The target was the OCT domain of the GTPase Obg from Bacillus subtilis.

Target sequence: TMENEEVPFNITRDPDGVFVLSGDSLERLFKMTDFSRDESVKRFARQMRGMGVDEALRERGAKDGDIIRLLEFEFEFID

Starting antibody Fv, with heavy and light chains each numbered sequentially: VH: QVQLVQSGAEVKKPGASVKVSCKASGYKFTSYKIHWVRQAPGQGLEWMGYIFTADGTTKYNEKFKGKATMTSDTSASTAYMELSSLRSDDTAVYYCARGHLLDFALLYWGQGTTVTVSS VL: DIVMTQSPSTLSASVGDRVTITCKASQSVSDDLAWYQQKPGKAPKLLISDATKLKSGVPSRFSGSGSGTEFTLTISSLQPDDFATYFCQQYLSLPYTFGQGTKLEIK

The predicted pose of the binder on its target:
């Protein structure tokens, strides 16, 4: 289709069922986030949602509590 | 399964210190903050602070600065809170708790550690 | 510090009743509001996050509403298991603060 654009992130699954997030844009945003500052983390969460990560995870079958890996962090999907 | 298992009850004299442990299992310890919440007898809940175990960064409720020291040992997947210069009004149940990385509501709680300070 | 004020402090009700507990913040906390249930001798249990998001495993008779400075926890049809103390908590800004609690008692 004419609107077939690259996703700013990628989702794969490892053998244990973890949803692995990657991609230059998402990883850069993550690396710029100061996880010791709560406002920074909340901003990252909004930006990740705005990129469509939550929607893409749901389309791939992610359910509340499934494990997401992004770089060195593993955390639950919040649906 | 995410679990937070705390050390057992302590009885201390005024002036002493106590170190409460919170051993985590079932998740990647360095991906989350460990919060500490206190509840004095018959009272409500008070947020004391947290430690971000990825880098050891701490945030304290100003009320507890100088009283509480929060640390962690990533090789043991354990968070600690030390209370110094104990007074009778430090008598309380102390909980450790964990939320999500991106959502700060406290979903998983330890069973609580009762610290009693009496002469 | 943002002060969270719950009302009522004690609420007596019967099984089957619709129960409403209110939490007011001294300044806007947006949607960064959680509700917890606590039974004697037990750790608090998270019921609702982000003002309205019901947590997995929590009965659907619980619901949350509100935004900004006023929030409500509703139990649509009270069950025996629901007699407990309920706390709201804001997590918009440090230090995070809890309401004083609402004790829900059997009438």
């Amino acid at each position: 289709t004419m609107e077939n654009e690259e996703v700013p992130f990628n989702i794969t699954r490892d053998p244990d069922g973890v949803f692995v997030l990657s991609g230059d844009s998402l990883e850069r945003l993550f690396k710029m986030t100061d996880f010791s500052r709560d406002e920074s983390v909340k901003r990252f969460a909004r930006q990740m949602r705005g990129m469509g990560v939550d929607e893409a995870l749901r389309e791939r079958g992610a359910k509340d509590g499934d494990i997401i890996r992004l770089l060195e962090f593993e955390f639950e999907f919040i649906d | 399964q995410v679990q937070l298992v705390q050390s057992g009850a302590e009885v201390k004299k005024p002036g002493a210190s106590v170190k409460v442990s919170c051993k985590a299992s079932g998740y990647k310890f360095t991906s989350y903050k460990i919060h500490w919440v206190r509840q004095a007898p018959g009272q409500g809940l008070e947020w004391m602070g947290y430690i971000f175990t990825a880098d050891g960064t701490t945030k304290y409720n100003e009320k507890f600065k100088g009283k509480a020291t929060m640390t962690s040992d990533t090789s043991a997947s354990t968070a600690y809170m030390e209370l110094s210069s104990l007074r009778s009004d430090d008598t309380a149940v102390y909980y450790c708790a964990r939320g999500h990385l991106l959502d700060f509501a406290l979903l998983y709680w330890g069973q609580g550690t009762t610290v009693t300070v009496s002469s | 510090d943002i002060v969270m004020t719950q009302s009522p402090s004690t609420l007596s009700a019967s099984v089957g009743d619709r129960v409403t507990i209110t939490c007011k913040a001294s300044q806007s906390v947006s949607d960064d509001l959680a509700w917890y249930q606590q039974k004697p001798g037990k750790a608090p249990k998270l019921l609702i996050s982000d003002a309205t998001k019901l947590k997995s495993g929590v009965p659907s008779r619980f619901s949350g509403s509100g935004s900004g400075t006023e929030f409500t926890l509703t139990i649509s049809s009270l069950q025996p298991d629901d007699f407990a103390t309920y706390f709201c908590q804001q997590y918009l800004s440090l230090p995070y603060t809890f309401g004083q609690g609402t004790k829900l008692e059997i009438k």

All structures and changes in binding described here were predicted by computation, not observed in experiments.

The first mutant, heavy Ser31→Lys/Phe104→Tyr, ranked about level with the starting design. Heavy Lys31 reached target Phe35 and stayed against Phe73, but gave up serine's hydrogen bond to the target Glu74 backbone. Heavy Tyr104 added a hydrogen bond to target Asp38 while losing contact with Val41. Gains and losses may have cancelled, and the starting sequence remained the working design.

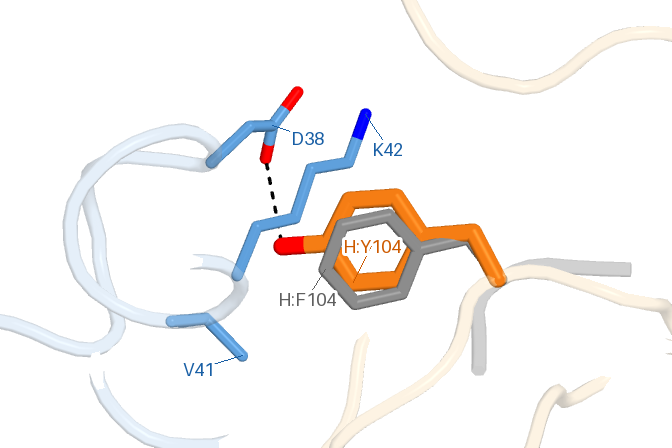
Heavy Phe104→Tyr beside target Asp38, Val41 and Lys42, with the old side chain in gray, the new one in orange and target residues in blue. These views use one predicted model apiece and draw its polar contacts as dashes; only those that persist from model to model count as bonds in the text.

Heavy Ser31→Leu/Lys33→Glu/Leu102→Phe ranked far worse and was dropped. The complex could not be modelled reliably, so only the old contacts offered clues. Heavy Lys33 had formed a salt bridge with target Asp38, which a glutamate would be expected to repel. Heavy Leu102 had nestled among target Phe44, Ala45, Met48 and Phe75, where a rigid ring might not fit. Neither effect could be separated from the replacement at heavy 31.

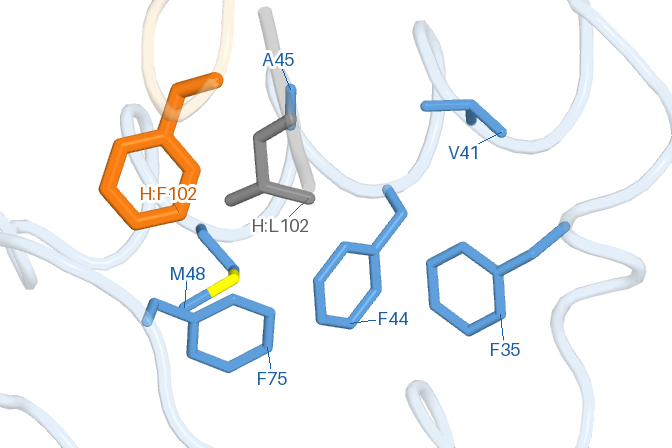
Heavy Leu102→Phe with target Phe35, Val41, Phe44, Ala45, Met48 and Phe75.

The pair heavy Arg98→Tyr/His100→Tyr was predicted to be deleterious. Both tyrosines hydrogen-bonded to target Glu76, but the salt bridge from heavy Arg98 to that residue was gone. Nearby, heavy Tyr32 lost its hold on target Phe75 and the Glu76 backbone. Neutral donors may have been a poor exchange for a positive charge, or the rings may have crowded their neighbours along this target strand.

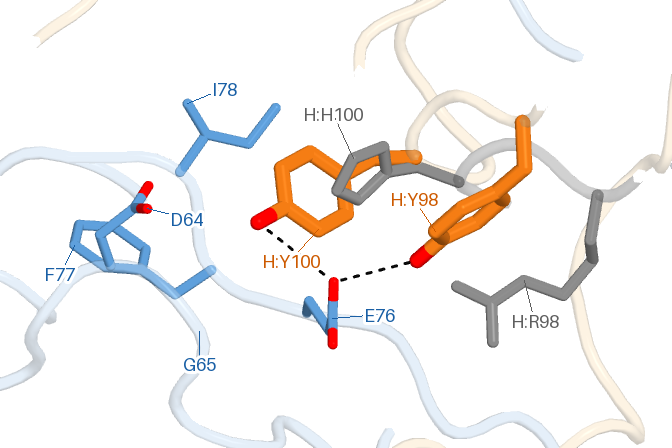
Heavy Arg98→Tyr/His100→Tyr near target Asp64, Glu76, Phe77 and Ile78.

Combining heavy His100→Asn/Leu101→Ile with light Tyr91→Thr gave a mutant that ranked lower. Heavy Asn100 gained a hydrogen bond to the target Glu76 backbone, and light Thr91 preserved the backbone bond to target Lys42. Heavy Leu101, however, had touched target Phe35, Phe73 and Phe75 together, and isoleucine missed Phe35. Heavy Ser31 also came away from the target. Isoleucine branches closer to the backbone than leucine, which plausibly made it a poorer fit for this aromatic cluster.

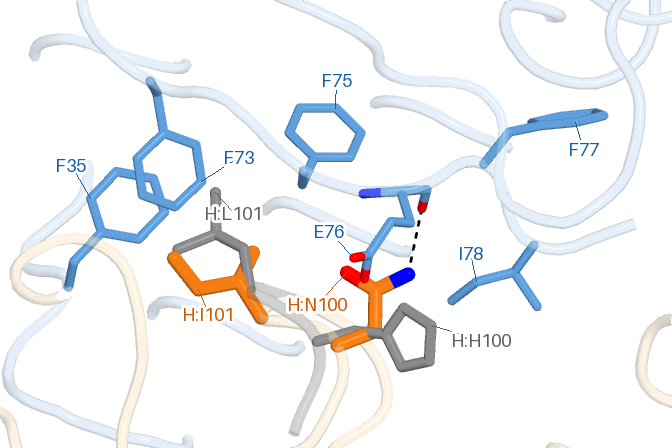
Heavy His100→Asn/Leu101→Ile with target Phe35, Phe73, Phe75, Glu76 and Ile78.

Heavy Tyr32→Trp/Ala54→Leu/Arg98→Tyr was predicted to be neutral and was not kept. Heavy Trp32 retained none of tyrosine's contacts with the target strand from Glu74 to Glu76, and heavy Tyr98 only grazed target Glu76. Heavy Leu54 lay against target Phe73, as alanine had. A new salt bridge between heavy Lys28 and target Glu74 may have compensated in part, but the contacts did not fully explain why the losses cost so little.

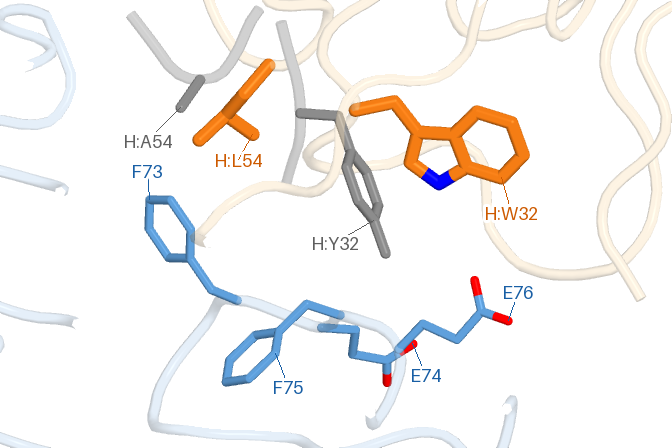
Heavy Tyr32→Trp/Ala54→Leu alongside target Phe73, Glu74, Phe75 and Glu76.

With heavy His100→Asn and light Lys55→Arg/Tyr91→Asp, the next mutant ranked slightly higher and became the working design. Heavy Asn100 hydrogen-bonded to the target Glu76 backbone, where histidine had only packed. Light Lys55 had made no lasting contact, whereas arginine formed a salt bridge with target Asp64 and leaned on Ile78. Light Asp91 kept the backbone bond to target Lys42 and added a salt bridge to it. Better charge pairing probably contributed, though no replacement was tested alone.

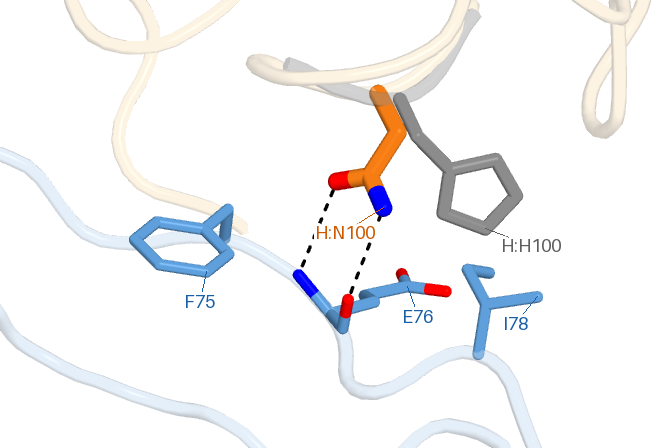
Heavy His100→Asn next to target Phe75, Glu76 and Ile78.

On that background, heavy Asn100→Arg with light Asp91→Gln ranked about the same, leaving the working design unchanged. Heavy Arg100 traded the hydrogen bond to the target Glu76 backbone for a salt bridge with target Asp64. Light Gln91 lost the salt bridge to target Lys42 but retained the backbone bond, which needs no particular side chain. An ion pair gained in one place may have offset one lost in another.

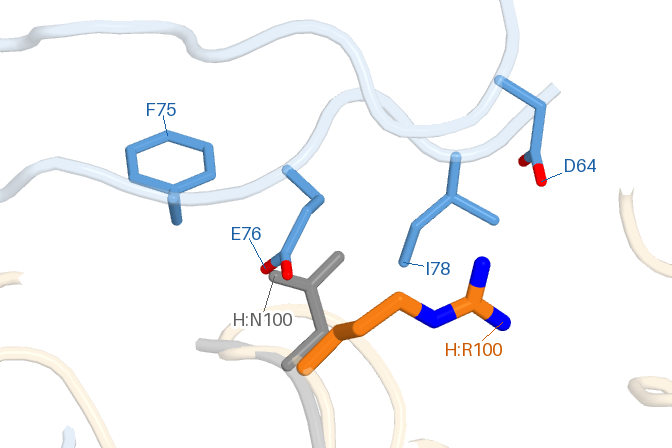
Heavy Asn100→Arg with target Asp64, Phe75, Glu76 and Ile78.

Heavy Ala54→Tyr/Phe104→Leu was predicted to be slightly beneficial, and both replacements were carried forward. Alanine had touched only target Phe73, while heavy Tyr54 also lay against target Glu72 and hydrogen-bonded to it. Heavy Leu104 stayed on target Asp38 but no longer reached Val41 or Lys42. The wider reach of the tyrosine seemed the likelier source of the gain, although a smaller residue at heavy 104 could also have eased the fit.

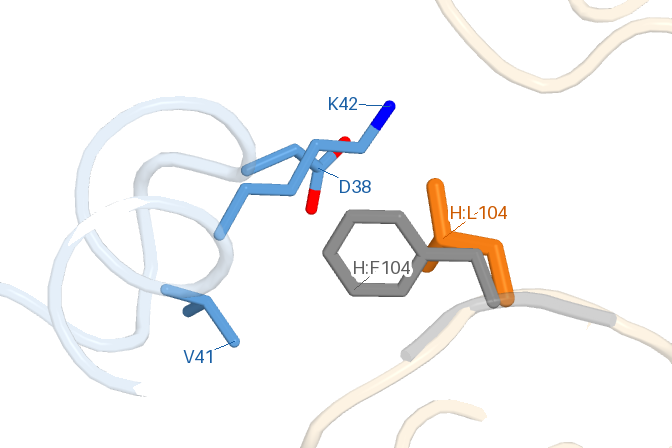
Heavy Phe104→Leu facing target Asp38, Val41 and Lys42.

The mutant carrying heavy Tyr54→Gly/Leu101→Ile ranked far lower. With no side chain, heavy Gly54 lost target Glu72 and Phe73, and heavy Ile101 also let go of Phe73. Hydrogen bonds from heavy Tyr32 and Asn100 to the target strand's backbone disappeared, and heavy Asp55 sat close to the like-charged target Asp34. Uncovering target Phe73 from both positions may have loosened the fit along the whole strand.

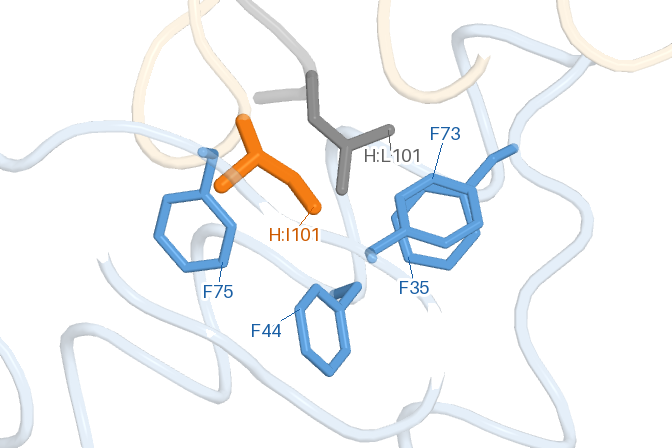
Heavy Leu101→Ile among target Phe35, Phe44, Phe73 and Phe75.

Heavy Tyr32→His/Leu101→Tyr was predicted to be harmful. Both positions kept their partners: heavy His32 bonded to the target Glu74 backbone and touched Phe75, and heavy Tyr101 met target Phe35, Phe73 and Phe75. The losses lay nearby, as heavy Leu102 left target Met48 and heavy Tyr108 lost a hydrogen bond to target Glu76. A larger, more polar residue in the aromatic cluster may have displaced the rest of heavy CDR3.

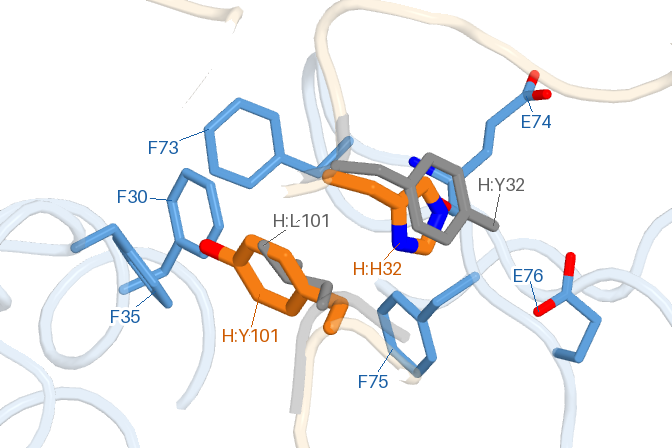
Heavy Tyr32→His/Leu101→Tyr with target Phe35, Phe73, Glu74 and Phe75.

A single replacement, heavy Leu107→His, ranked slightly better and joined the working design. Leucine had only brushed target Glu76, and histidine made similarly faint contact with target Ile78. Elsewhere, light Arg55 gained a hydrogen bond to the target Asp79 backbone. The improvement belonged to this replacement, but its own contacts hardly explained it, so an indirect effect on neighbouring loops was possible.

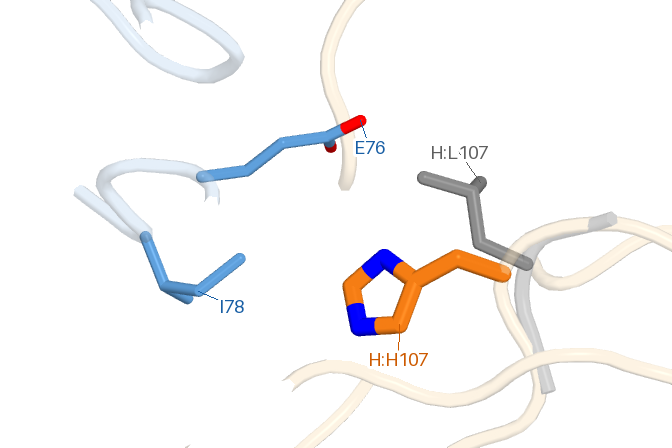
Heavy Leu107→His near target Glu76 and Ile78.

Next came heavy Tyr32→His/Tyr54→Gly, which ranked worse. Heavy His32 preserved the hydrogen bond to the target Glu74 backbone and the contact with Phe75, but heavy Gly54 offered nothing to target Glu72 or Phe73. Heavy Asp55 again approached target Asp34, and light Asp91 lost its salt bridge with target Lys42. Since heavy Leu101 was intact this time, the result suggested that the glycine carried a cost of its own.

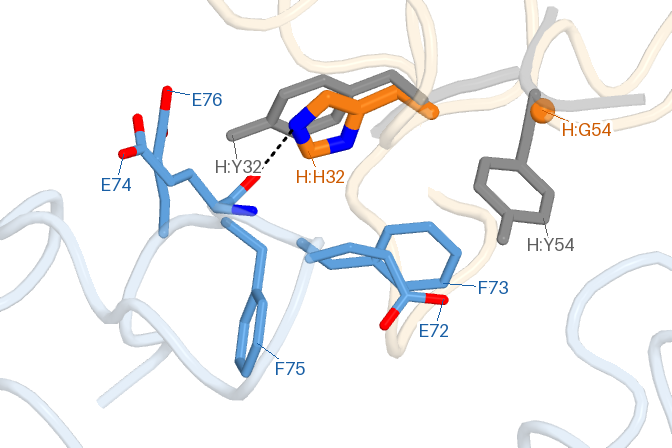
Heavy Tyr32→His/Tyr54→Gly along target residues Glu72 to Glu76.

Heavy Tyr32→Glu together with light Arg55→Tyr was predicted to be deleterious. Heavy Glu32 lost the backbone hydrogen bond and only skimmed target Glu74 and Phe75. Light Tyr55 reproduced neither arginine's salt bridge with target Asp64 nor its bond to the Asp79 backbone. Both replacements made the antibody more negative opposite an acidic stretch of the target, which probably added to the cost of the missing contacts.

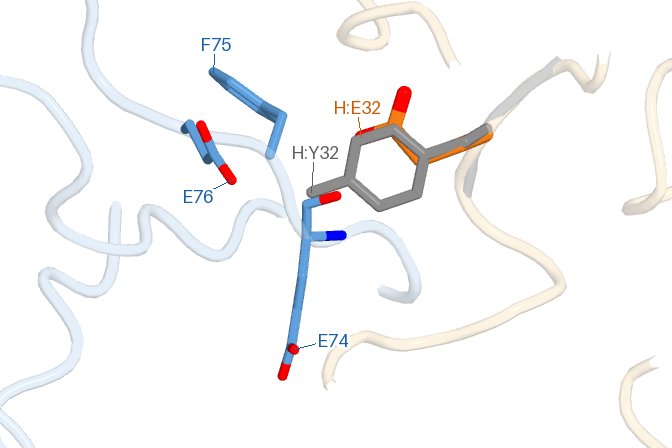
Heavy Tyr32→Glu opposite target Glu74, Phe75 and Glu76.

Pairing heavy Tyr32→His with light Leu92→Asp produced a mutant that ranked higher, and it became the working design. Heavy His32 once more held the target Glu74 backbone and Phe75. Light Leu92 had scarcely reached target Lys42, whereas aspartate hydrogen-bonded to it through its own backbone. Extra negative charge near that lysine may have helped, although light Asp91 lost its salt bridge there. Histidine had also appeared in lower-ranking mutants, which hinted that its partners decided the outcomes without proving it.

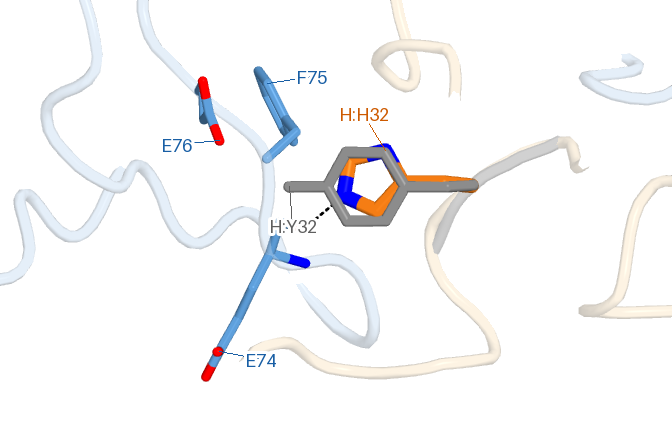
Heavy Tyr32→His beside target Glu74, Phe75 and Glu76.

Heavy Lys28→Arg/Tyr54→Ile plus light Arg55→Lys ranked lower. Heavy Arg28 gained a salt bridge with target Glu74 but also came near the positive target Arg69. Heavy Ile54 kept target Phe73 and lost Glu72. Light Lys55 made only glancing contact with target Asp64, consistent with arginine's extra reach mattering as well as its charge. Any of these drawbacks could have outweighed the new ion pair.

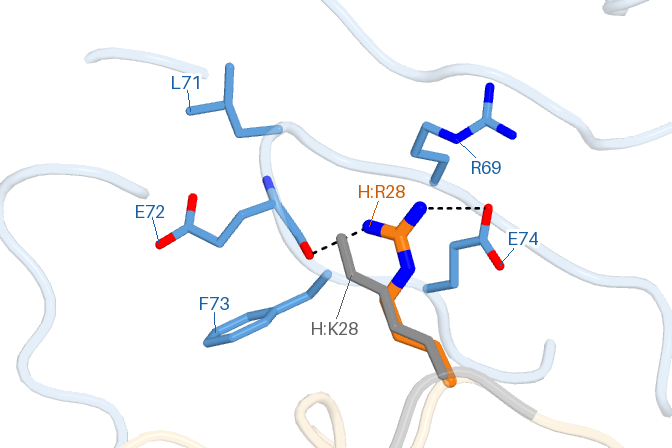
Heavy Lys28→Arg with target Arg69, Glu72, Phe73 and Glu74.

The combination heavy Tyr54→Gly/Leu101→Ile/Leu104→Phe was predicted to be harmful. Restoring heavy Phe104 recovered contact with target Val41 and Lys42. Heavy Gly54 again lost target Glu72 and Phe73, though, and heavy Ile101 moved from target Phe35 and Phe73 to Val41 while keeping Phe75. More packing against the target helix apparently could not make up for less on the aromatic cluster.

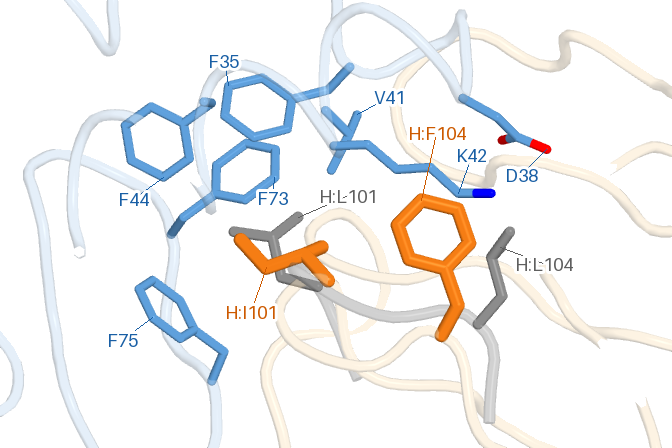
Heavy Leu101→Ile/Leu104→Phe with target Phe35, Asp38, Val41, Lys42, Phe73 and Phe75.

Heavy Tyr54→His with light Lys53→His/Tyr96→Lys was predicted to be harmless, but brought no gain and was not adopted. Heavy His54 still covered target Glu72 and Phe73 without tyrosine's hydrogen bond, suggesting that the ring mattered more than the hydroxyl. Light His53 lost contact with target Asp79. Light Lys96 replaced a hydrogen bond to target Asp38 with a salt bridge, while heavy Tyr50 lost its bond to the same aspartate, perhaps an even exchange.

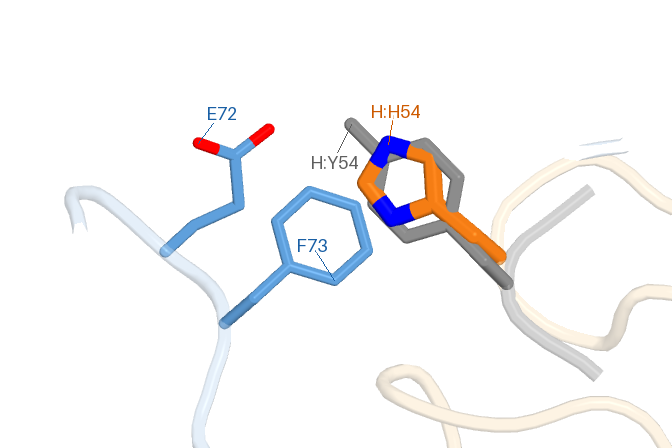
Heavy Tyr54→His next to target Glu72 and Phe73.

Light Leu54→Asn/Ser56→Tyr ranked about level with the working design and was set aside. Light Asn54 remained at the fringe of target Asp64, as leucine had been. Light Tyr56 bonded to that aspartate through its backbone just as serine had, which probably explained why the side chain mattered little. Around target Lys42, light Asp91 regained its salt bridge as light Asp92 lost its hydrogen bond.

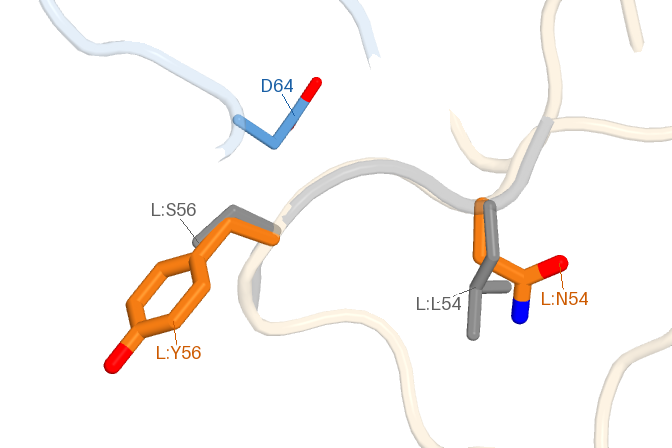
Light Leu54→Asn/Ser56→Tyr near target Asp64.

The best design overall carried heavy Tyr32→His/Ala54→Tyr/His100→Asn/Phe104→Leu/Leu107→His and light Lys55→Arg/Tyr91→Asp/Leu92→Asp. It ranked far higher than the starting design, and its interface was predicted with confidence.

Final sequence: VH: QVQLVQSGAEVKKPGASVKVSCKASGYKFTSHKIHWVRQAPGQGLEWMGYIFTYDGTTKYNEKFKGKATMTSDTSASTAYMELSSLRSDDTAVYYCARGNLLDLALHYWGQGTTVTVSS VL: DIVMTQSPSTLSASVGDRVTITCKASQSVSDDLAWYQQKPGKAPKLLISDATKLRSGVPSRFSGSGSGTEFTLTISSLQPDDFATYFCQQDDSLPYTFGQGTKLEIK

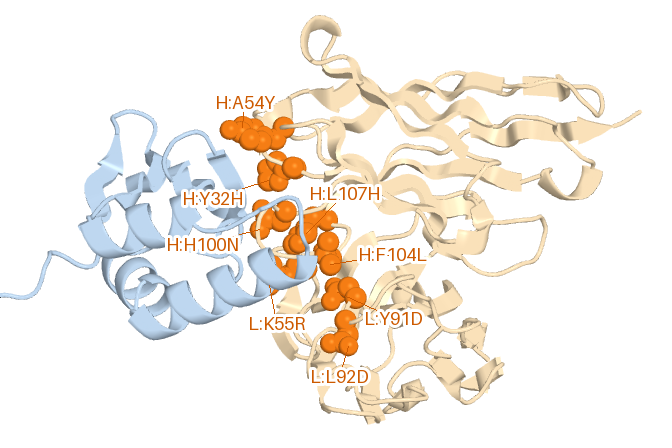
The whole final complex, with the target in pale blue, the antibody in pale orange and side chains that differ from the start as orange spheres.

Taken together, the predictions favored a binder that covered the target's aromatic cluster of Phe35, Phe73 and Phe75 with closely fitting side chains. That meant leucine at heavy 101, another leucine at heavy 102 reaching target Phe44 and Met48, phenylalanine at heavy 52, and a ring at heavy 54 spanning target Glu72 and Phe73. Along the target strand from Glu74 to Glu76, they favored side chains able to hydrogen-bond to its backbone, such as histidine or tyrosine at heavy 32 and asparagine at heavy 100. Histidine at heavy 107 added a little at the edge.

Around that core, the predictions favored complementary charge: heavy Lys33 at target Asp38, heavy Arg98 at target Glu76, light Arg55 at target Asp64, and aspartates at light 32, 91 and 92 around target Lys42. Heavy 104 and light 54 and 56 appeared more tolerant.

The predictions disfavored mutants with isoleucine or tyrosine at heavy 101, glycine at heavy 54, glutamate at heavy 32 or 33 opposite the target's acidic residues, or a replacement of light Arg55. Because nearly all of these were tested in combination, the patterns that recurred, at heavy 54 and 101, were the best supported.